Designing a minibinder for a Schistosoma haematobium protein tyrosine phosphatase

The surface to be covered on this Schistosoma haematobium protein tyrosine phosphatase is an acidic loop and the helices beside it, where leucines and tyrosines lie among charged side chains. A 67-residue minibinder meets it with two helices and a leading loop.

Target sequence, possibly one domain of the protein: MDEIIPGLWLGPMPFAENISVLKRNGIMSILTLDILPLDCNVFKGFNMKFLYLRDEPSQDLLEILEDALSFIDESIKNNSNILVHCAMGVSRSASVVIAYLMRRNHLSYEEAYNIVSTKRSIL

Starting binder: QPSRETKFSLAELRRLRDGFRFMARDLREAIRAAPDPESPQAEEDRFDLRSSEYNLGQAERAIERKQ

Structure prediction before any mutation:
């Protein structure tokens, strides 16, 4: 789980044992881009949004990105750190954060890509 | 859904189009250079390429509707 910018985290699907880590990092919002939502009984007290992502190349990402960006922006404006987790492959899972940075910071695709790749891919 | 497209400005749509075009180009090169075209990584790259090409088309159509 990586903090891409202050308050915006990108990582894998969380489980119940991850709740203490999420709270320790001030994460109170979770955006799920997957075929199934998180269990609301396990993640009680989190501000959760589920966006259905088909596991198909013909999934319209523009549709999903608009709702995803709105939720991210609302969470950050409300001083809630947010975890974004996606079922998409590495290239597609970063697209949500890249699109958010492009809108929020008026960046080109390459500029936003460089920010995300620096935080995720220092291997 | 037509109402959702009004939230992206023309400038944002052009940046997204360029992004999908960039990803498709990089994925074509990765697929071409793959040492094993039957590997799980090569299959993922082909999936991602088709996704990038589809969404490039969606961005192009959205740009046309706003012009």
């Amino acid at each position: 789980m990586d903090e891409i910018i202050p308050g915006l985290w990108l990582g894998p699907m969380p489980f119940a044992e991850n709740i203490s880590v999420l709270k320790r990092n001030g994460i109170m919002s979770i955006l799920t881009l997957d075929i199934l939502p998180l269990d609301c009984n396990v993640f009680k007290g989190f501000n959760m949004k589920f966006l259905y992502l088909r596991d198909e190349p013909s999934q319209d990402l523009l549709e999903i990105l608009e709702d995803a960006l709105s939720f991210i922006d609302e969470s950050i404006k409300n001083n809630s750190n947010i975890l974004v987790h996606c079922a998409m492959g590495v290239s597609r899972s970063a697209s949500v954060v890249i699109a958010y940075l492009m809108r929020r910071n008026h960046l080109s695709y390459e500029e936003a890509y460089n920010i995300v790749s620096t935080k995720r891919s220092i291997l | 859904q037509p109402s959702r497209e009004t939230k992206f400005s023309l400038a944002e749509l052009r940046r997204l189009r360029d992004g999908f075009r960039f990803m498709a180009r990089d994925l074509r090169e990765a697929i071409r250079a793959a040492p094993d075209p039957e590997s799980p990584q090569a299959e993922e790259d082909r999936f991602d390429l088709r996704s990038s090409e589809y969404n490039l088309g969606q961005a192009e159509r959205a740009i046309e509707r706003k012009q």

All structures and outcomes here come from comparing computed models, and none is measured. Each variant is built on the template, the best design so far, and substitutions always refer to the binder.

What does F47L do in helix 2, where the phenylalanine rests against the target's D55, E56, P57 and R92?

Prediction: The variant scores below the template and cannot be placed reliably on the target. Leucine probably covers this stretch of loop less well than a broad, flat ring.

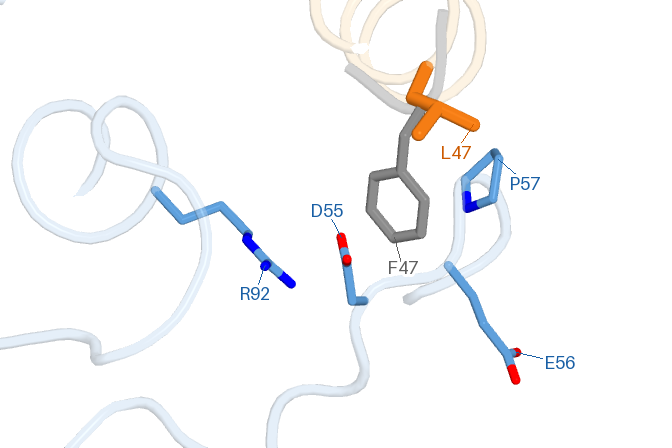
F47L, with the old side chain in gray, the new one in orange and target residues D55, E56, P57 and R92 in blue. Only one of the repeated predictions is pictured each time, with dashes for its possible hydrogen bonds; the description keeps to bonds found in a majority of the models.

What about K7I+L16D+F47Y? K7, in the leading loop, touches the target's E66 and makes a backbone hydrogen bond with it. L16, in helix 1, grazes the target's L62, L65, A99 and M102, while F47 lies on the acidic loop.

Prediction: Predicted affinity falls sharply, and no dependable pose emerges. Aspartate facing a nonpolar patch is a plausible cause, though the three effects cannot be separated.

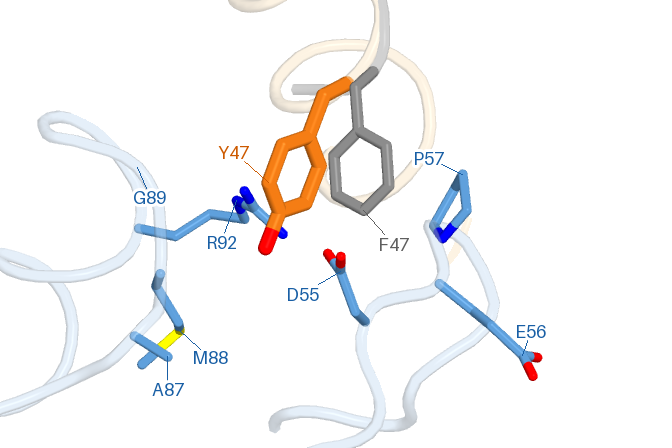
F47Y among target residues including D55, E56, P57 and R92.

How does R4Y+F20S+A59V fare? F20, in helix 1, leans on the target's L61. Loop residue R4 only brushes the target's E63 and E66, as A59 in helix 2 does the target's L62.

Prediction: It scores far below the template, with its placement uncertain. Losing the hydrophobic ring at position 20 seems the likeliest reason, but the other substitutions may contribute.

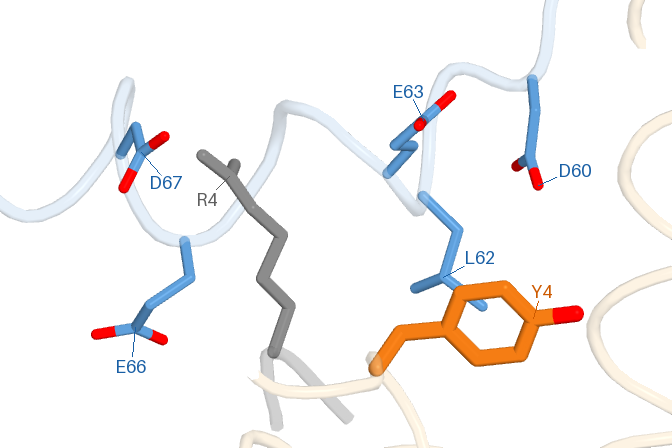
R4Y near target residues D60, L62, E63, E66 and D67.

What follows from R15K+D48Q+A59F? R15, in helix 1, lies against the target's M102. In helix 2, D48 skims the target's S91 and R92, and A59 its L62.

Prediction: Predicted affinity is about unchanged, so the template stays. K15 still meets M102, Q48 hydrogen-bonds to S91, and F59 rests on L62. The binder's L16 and Q58 gain packing, while K7 loses its backbone bond. Added contacts need not make a better interface.

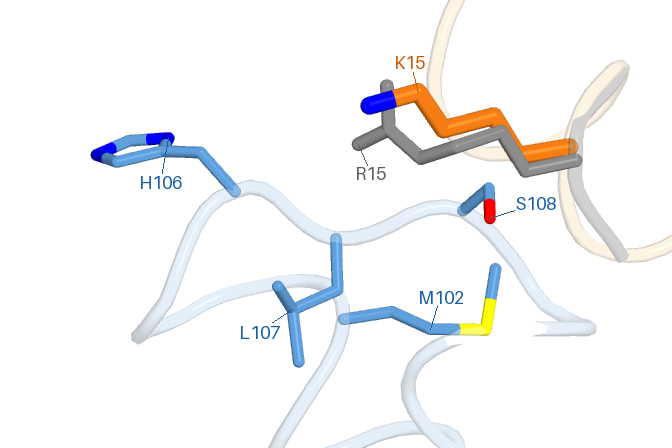
R15K beside target residues M102, H106, L107 and S108.

Where does F8Q+F47I+D48E lead? Loop residue F8 nestles among the target's L65, E66, L69 and R103, F47 covers the acidic loop, and D48 just reaches the target's S91 and R92.

Prediction: The variant is predicted to bind much more weakly, and its pose is unreliable. Removing two aromatic contacts at once probably costs too much packing, although no single substitution can be blamed.

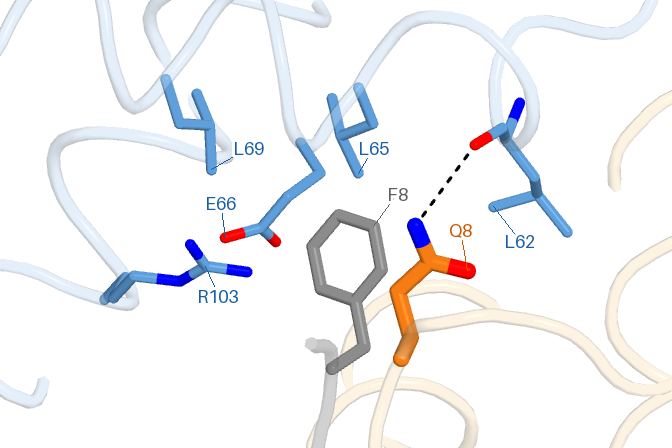
F8Q with target residues L62, L65, E66, L69 and R103.

What is the effect of E43A, at a helix 2 position with no lasting target contact?

Prediction: It scores about level with the template and is not kept. Alanine makes no stable contact either, so the interface appears indifferent to the swap.

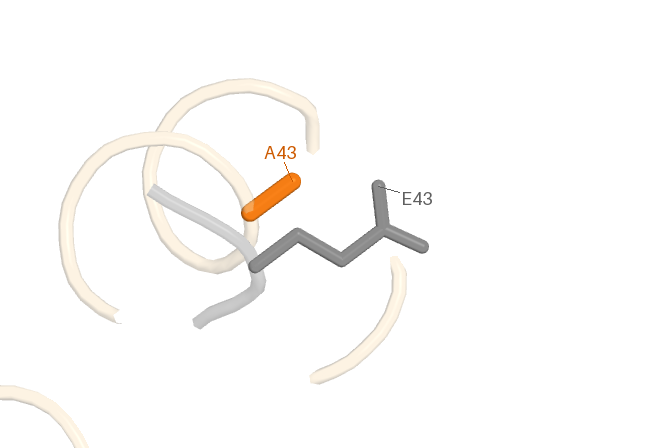
E43A, with no target residue near enough to draw.

What happens with E5S+K7E+L16V? In the leading loop, E5 has no regular partner and K7 contacts the target's E66. L16 lightly meets the nonpolar patch around the target's M102.

Prediction: Predicted affinity falls, leaving no trustworthy pose. Glutamate at position 7 may be repelled by E66, or valine may be too short to reach the patch.

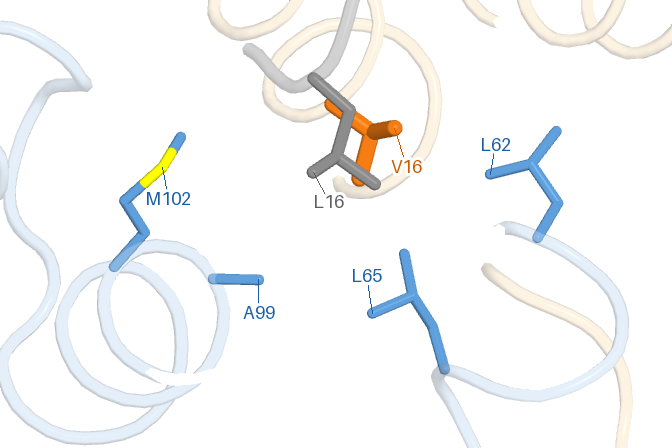
L16V facing target residues L62, L65, A99 and M102.

What does F22W do in helix 1, where the phenylalanine sits against the target's Y109?

Prediction: The variant scores about the same, and the template is retained. Tryptophan spreads across the target's Y109, E110 and Y113, but that wider reach brings no evident gain.

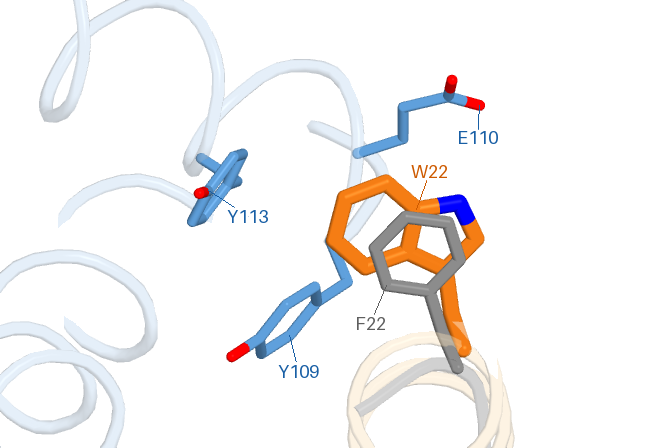
F22W with target residues Y109, E110 and Y113.

And M23Q next door, where the methionine also touches the target's Y109?

Prediction: Predicted affinity holds steady, so the substitution is left behind. Glutamine stays on Y109 and hydrogen-bonds to the target's S95. The binder's Q58 gains packing on the target's D60 while K7 loses its backbone bond, and these changes may cancel.

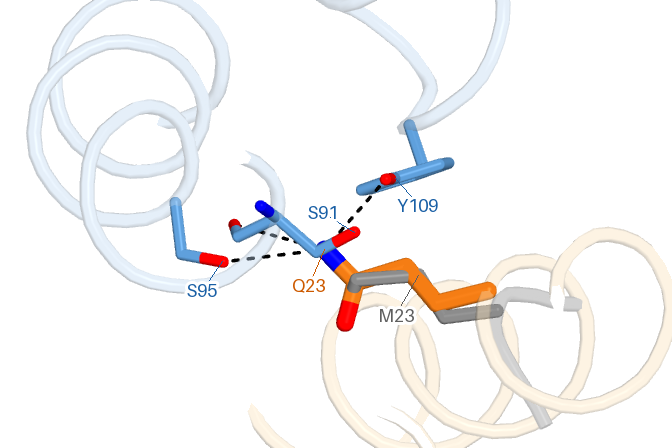
M23Q near target residues S91, S95 and Y109.

How does E12A fare in helix 1, where the glutamate lies against the target's R103 and forms a salt bridge with it?

Prediction: It is predicted to bind more weakly, with no clear placement. Alanine cannot pair with arginine, which suggests that the salt bridge helps hold this end of the binder.

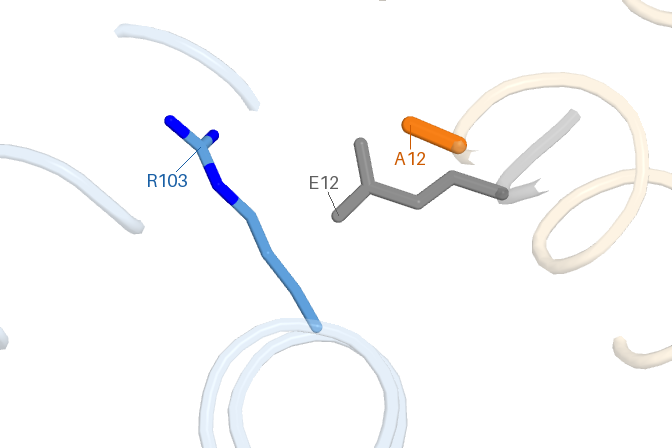
E12A opposite target residue R103.

What about N55H in helix 2? The asparagine hydrogen-bonds to the backbone of the target's Q59 and L61, and also rests on L61.

Prediction: Predicted affinity falls steeply, and the pose becomes doubtful. Backbone groups demand precise geometry, which a small amide can probably meet and a bulkier histidine ring cannot.

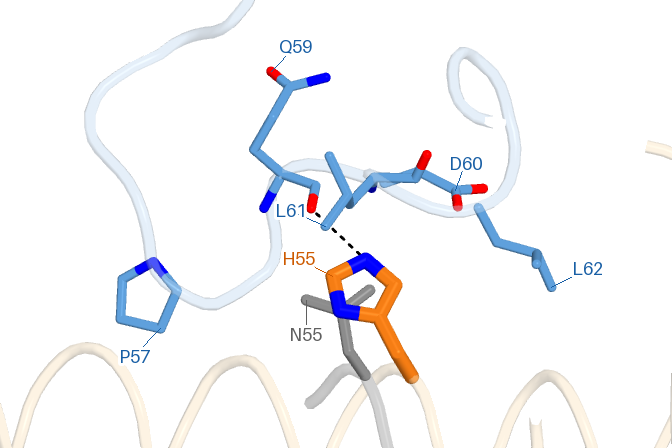
N55H with target residues P57, Q59, D60, L61 and L62.

What comes of M23K+D45Y+Y54F? M23 touches the target's Y109. In helix 2, D45 has no lasting contact, and Y54 lies along the target's S58, Q59 and D60.

Prediction: The variant scores above the template and replaces it, carrying all three substitutions forward. K23 keeps Y109 and hydrogen-bonds to the target's S95, F54 keeps the tyrosine's partners, and Y45 finds no steady one. The binder's Q58 gains packing on D60, while R15 and F47 ease off the target's M102 and R92, respectively. The source of the gain is unclear, since M23Q also reaches S95 without benefit.

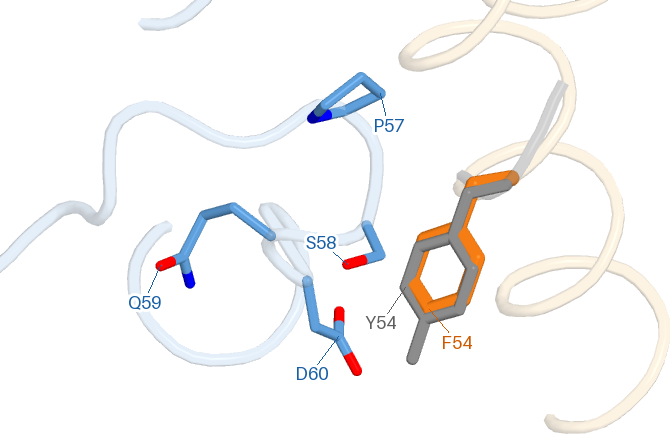
Y54F along target residues P57, S58, Q59 and D60.

What does F22W do on this template, where the phenylalanine touches the target's Y109 and E110?

Prediction: Predicted affinity rises, and W22 joins the template. It again spans the target's Y109, E110 and Y113, now with a hydrogen bond to E110, although K23 loses its bond to the target's S95. Tryptophan's ring NH, a donor that phenylalanine lacks, may explain the gain. The worth of a substitution can depend on the sequence around it.

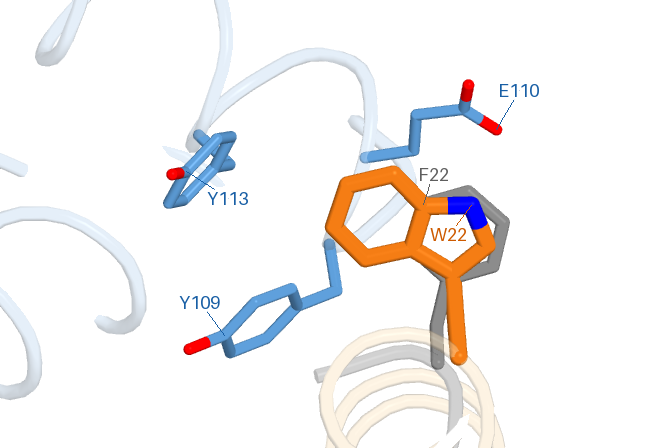
F22W beside target residues Y109, E110 and Y113.

How does R15H fare, with the arginine now only brushing the target's M102 and L107?

Prediction: It scores below the template and is dropped. Histidine grazes the same residues plus the target's Y109, so the contacts do not explain the loss.

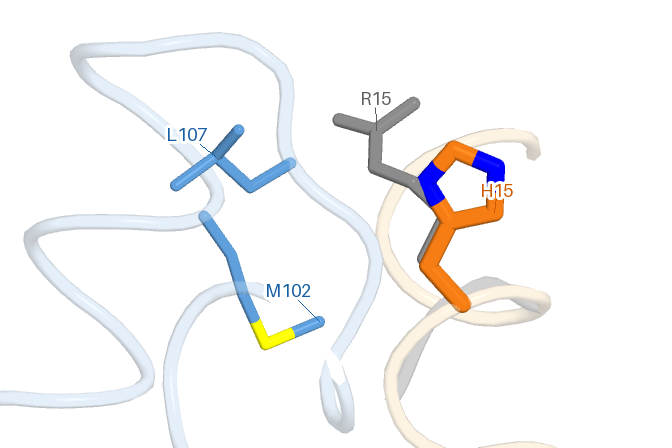
R15H near target residues M102 and L107.

What happens with F8L in the leading loop, where the ring now rests on the target's L65 and E66?

Prediction: The variant is predicted to bind more tightly and becomes the template. Leucine keeps only the L65 contact. A smaller nonpolar side chain may fit more comfortably, though the contacts alone do not show why.

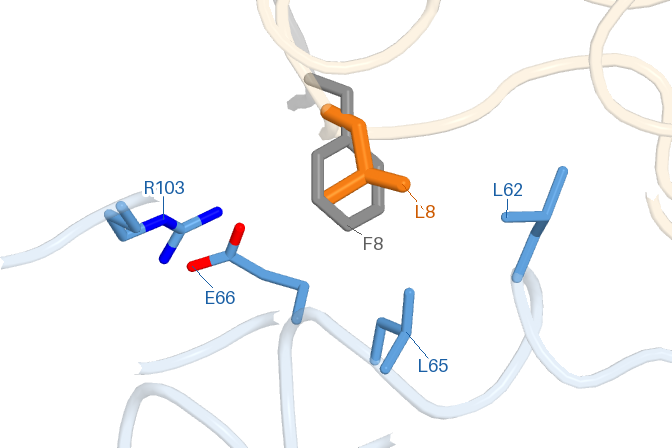
F8L with target residues L62, L65, E66 and R103.

What does L16N do in helix 1, where the leucine now presses against the target's M102?

Prediction: It scores far below the template, without a reliable pose. A polar amide probably suits this nonpolar patch poorly, in keeping with the losses of the variants containing L16D and the shortened L16V.

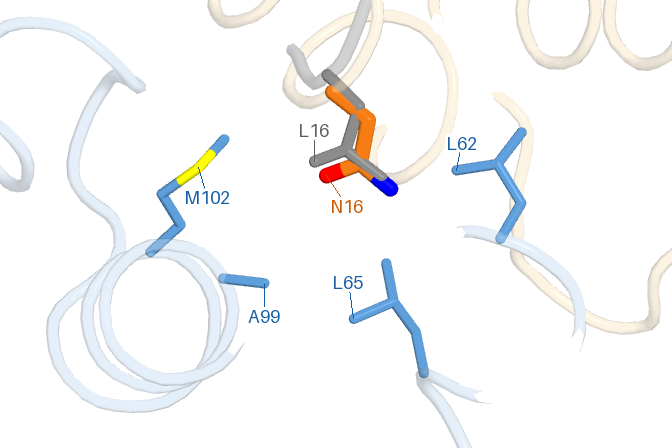
L16N with target residues L62, L65, A99 and M102.

The best design carries F8L+F22W+M23K+D45Y+Y54F. It scores far above the starting binder, and its interface is modelled with confidence.

Final binder: QPSRETKLSLAELRRLRDGFRWKARDLREAIRAAPDPESPQAEEYRFDLRSSEFNLGQAERAIERKQ

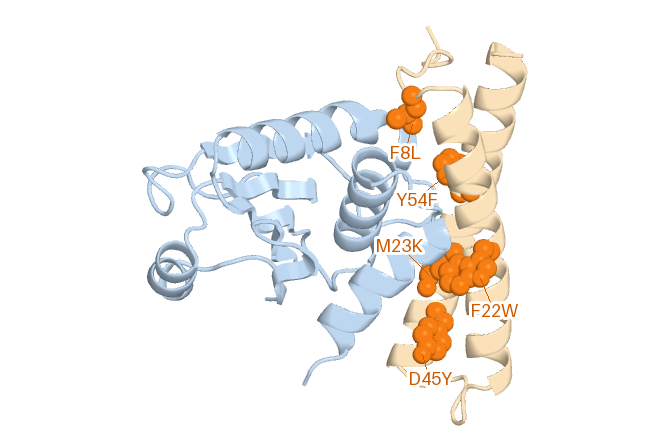
The final complex, with the target in pale blue, the binder in pale orange and side chains that differ from the start as orange spheres.

What, then, does this target want from a binder? Along its acidic loop, the predictions favor phenylalanine at binder position 47 and asparagine at 55, which bonds to the target's backbone. The binder's F54 and Q58 accompany them at the target's D60, though neither is tested alone.

On the target's helices, the predictions favor nonpolar side chains, with L8 on the target's L65, L16 on its M102 and, less directly supported, F20 on its L61 and L62. They also favor glutamate at 12 to pair with the target's R103, and tryptophan at 22 across its Y109, E110 and Y113, at least alongside K23, Y45 and F54. They argue against polar residues at 16, histidine at 15 or 55, losing the salt bridge at 12, and replacing the ring at 47 with an aliphatic side chain.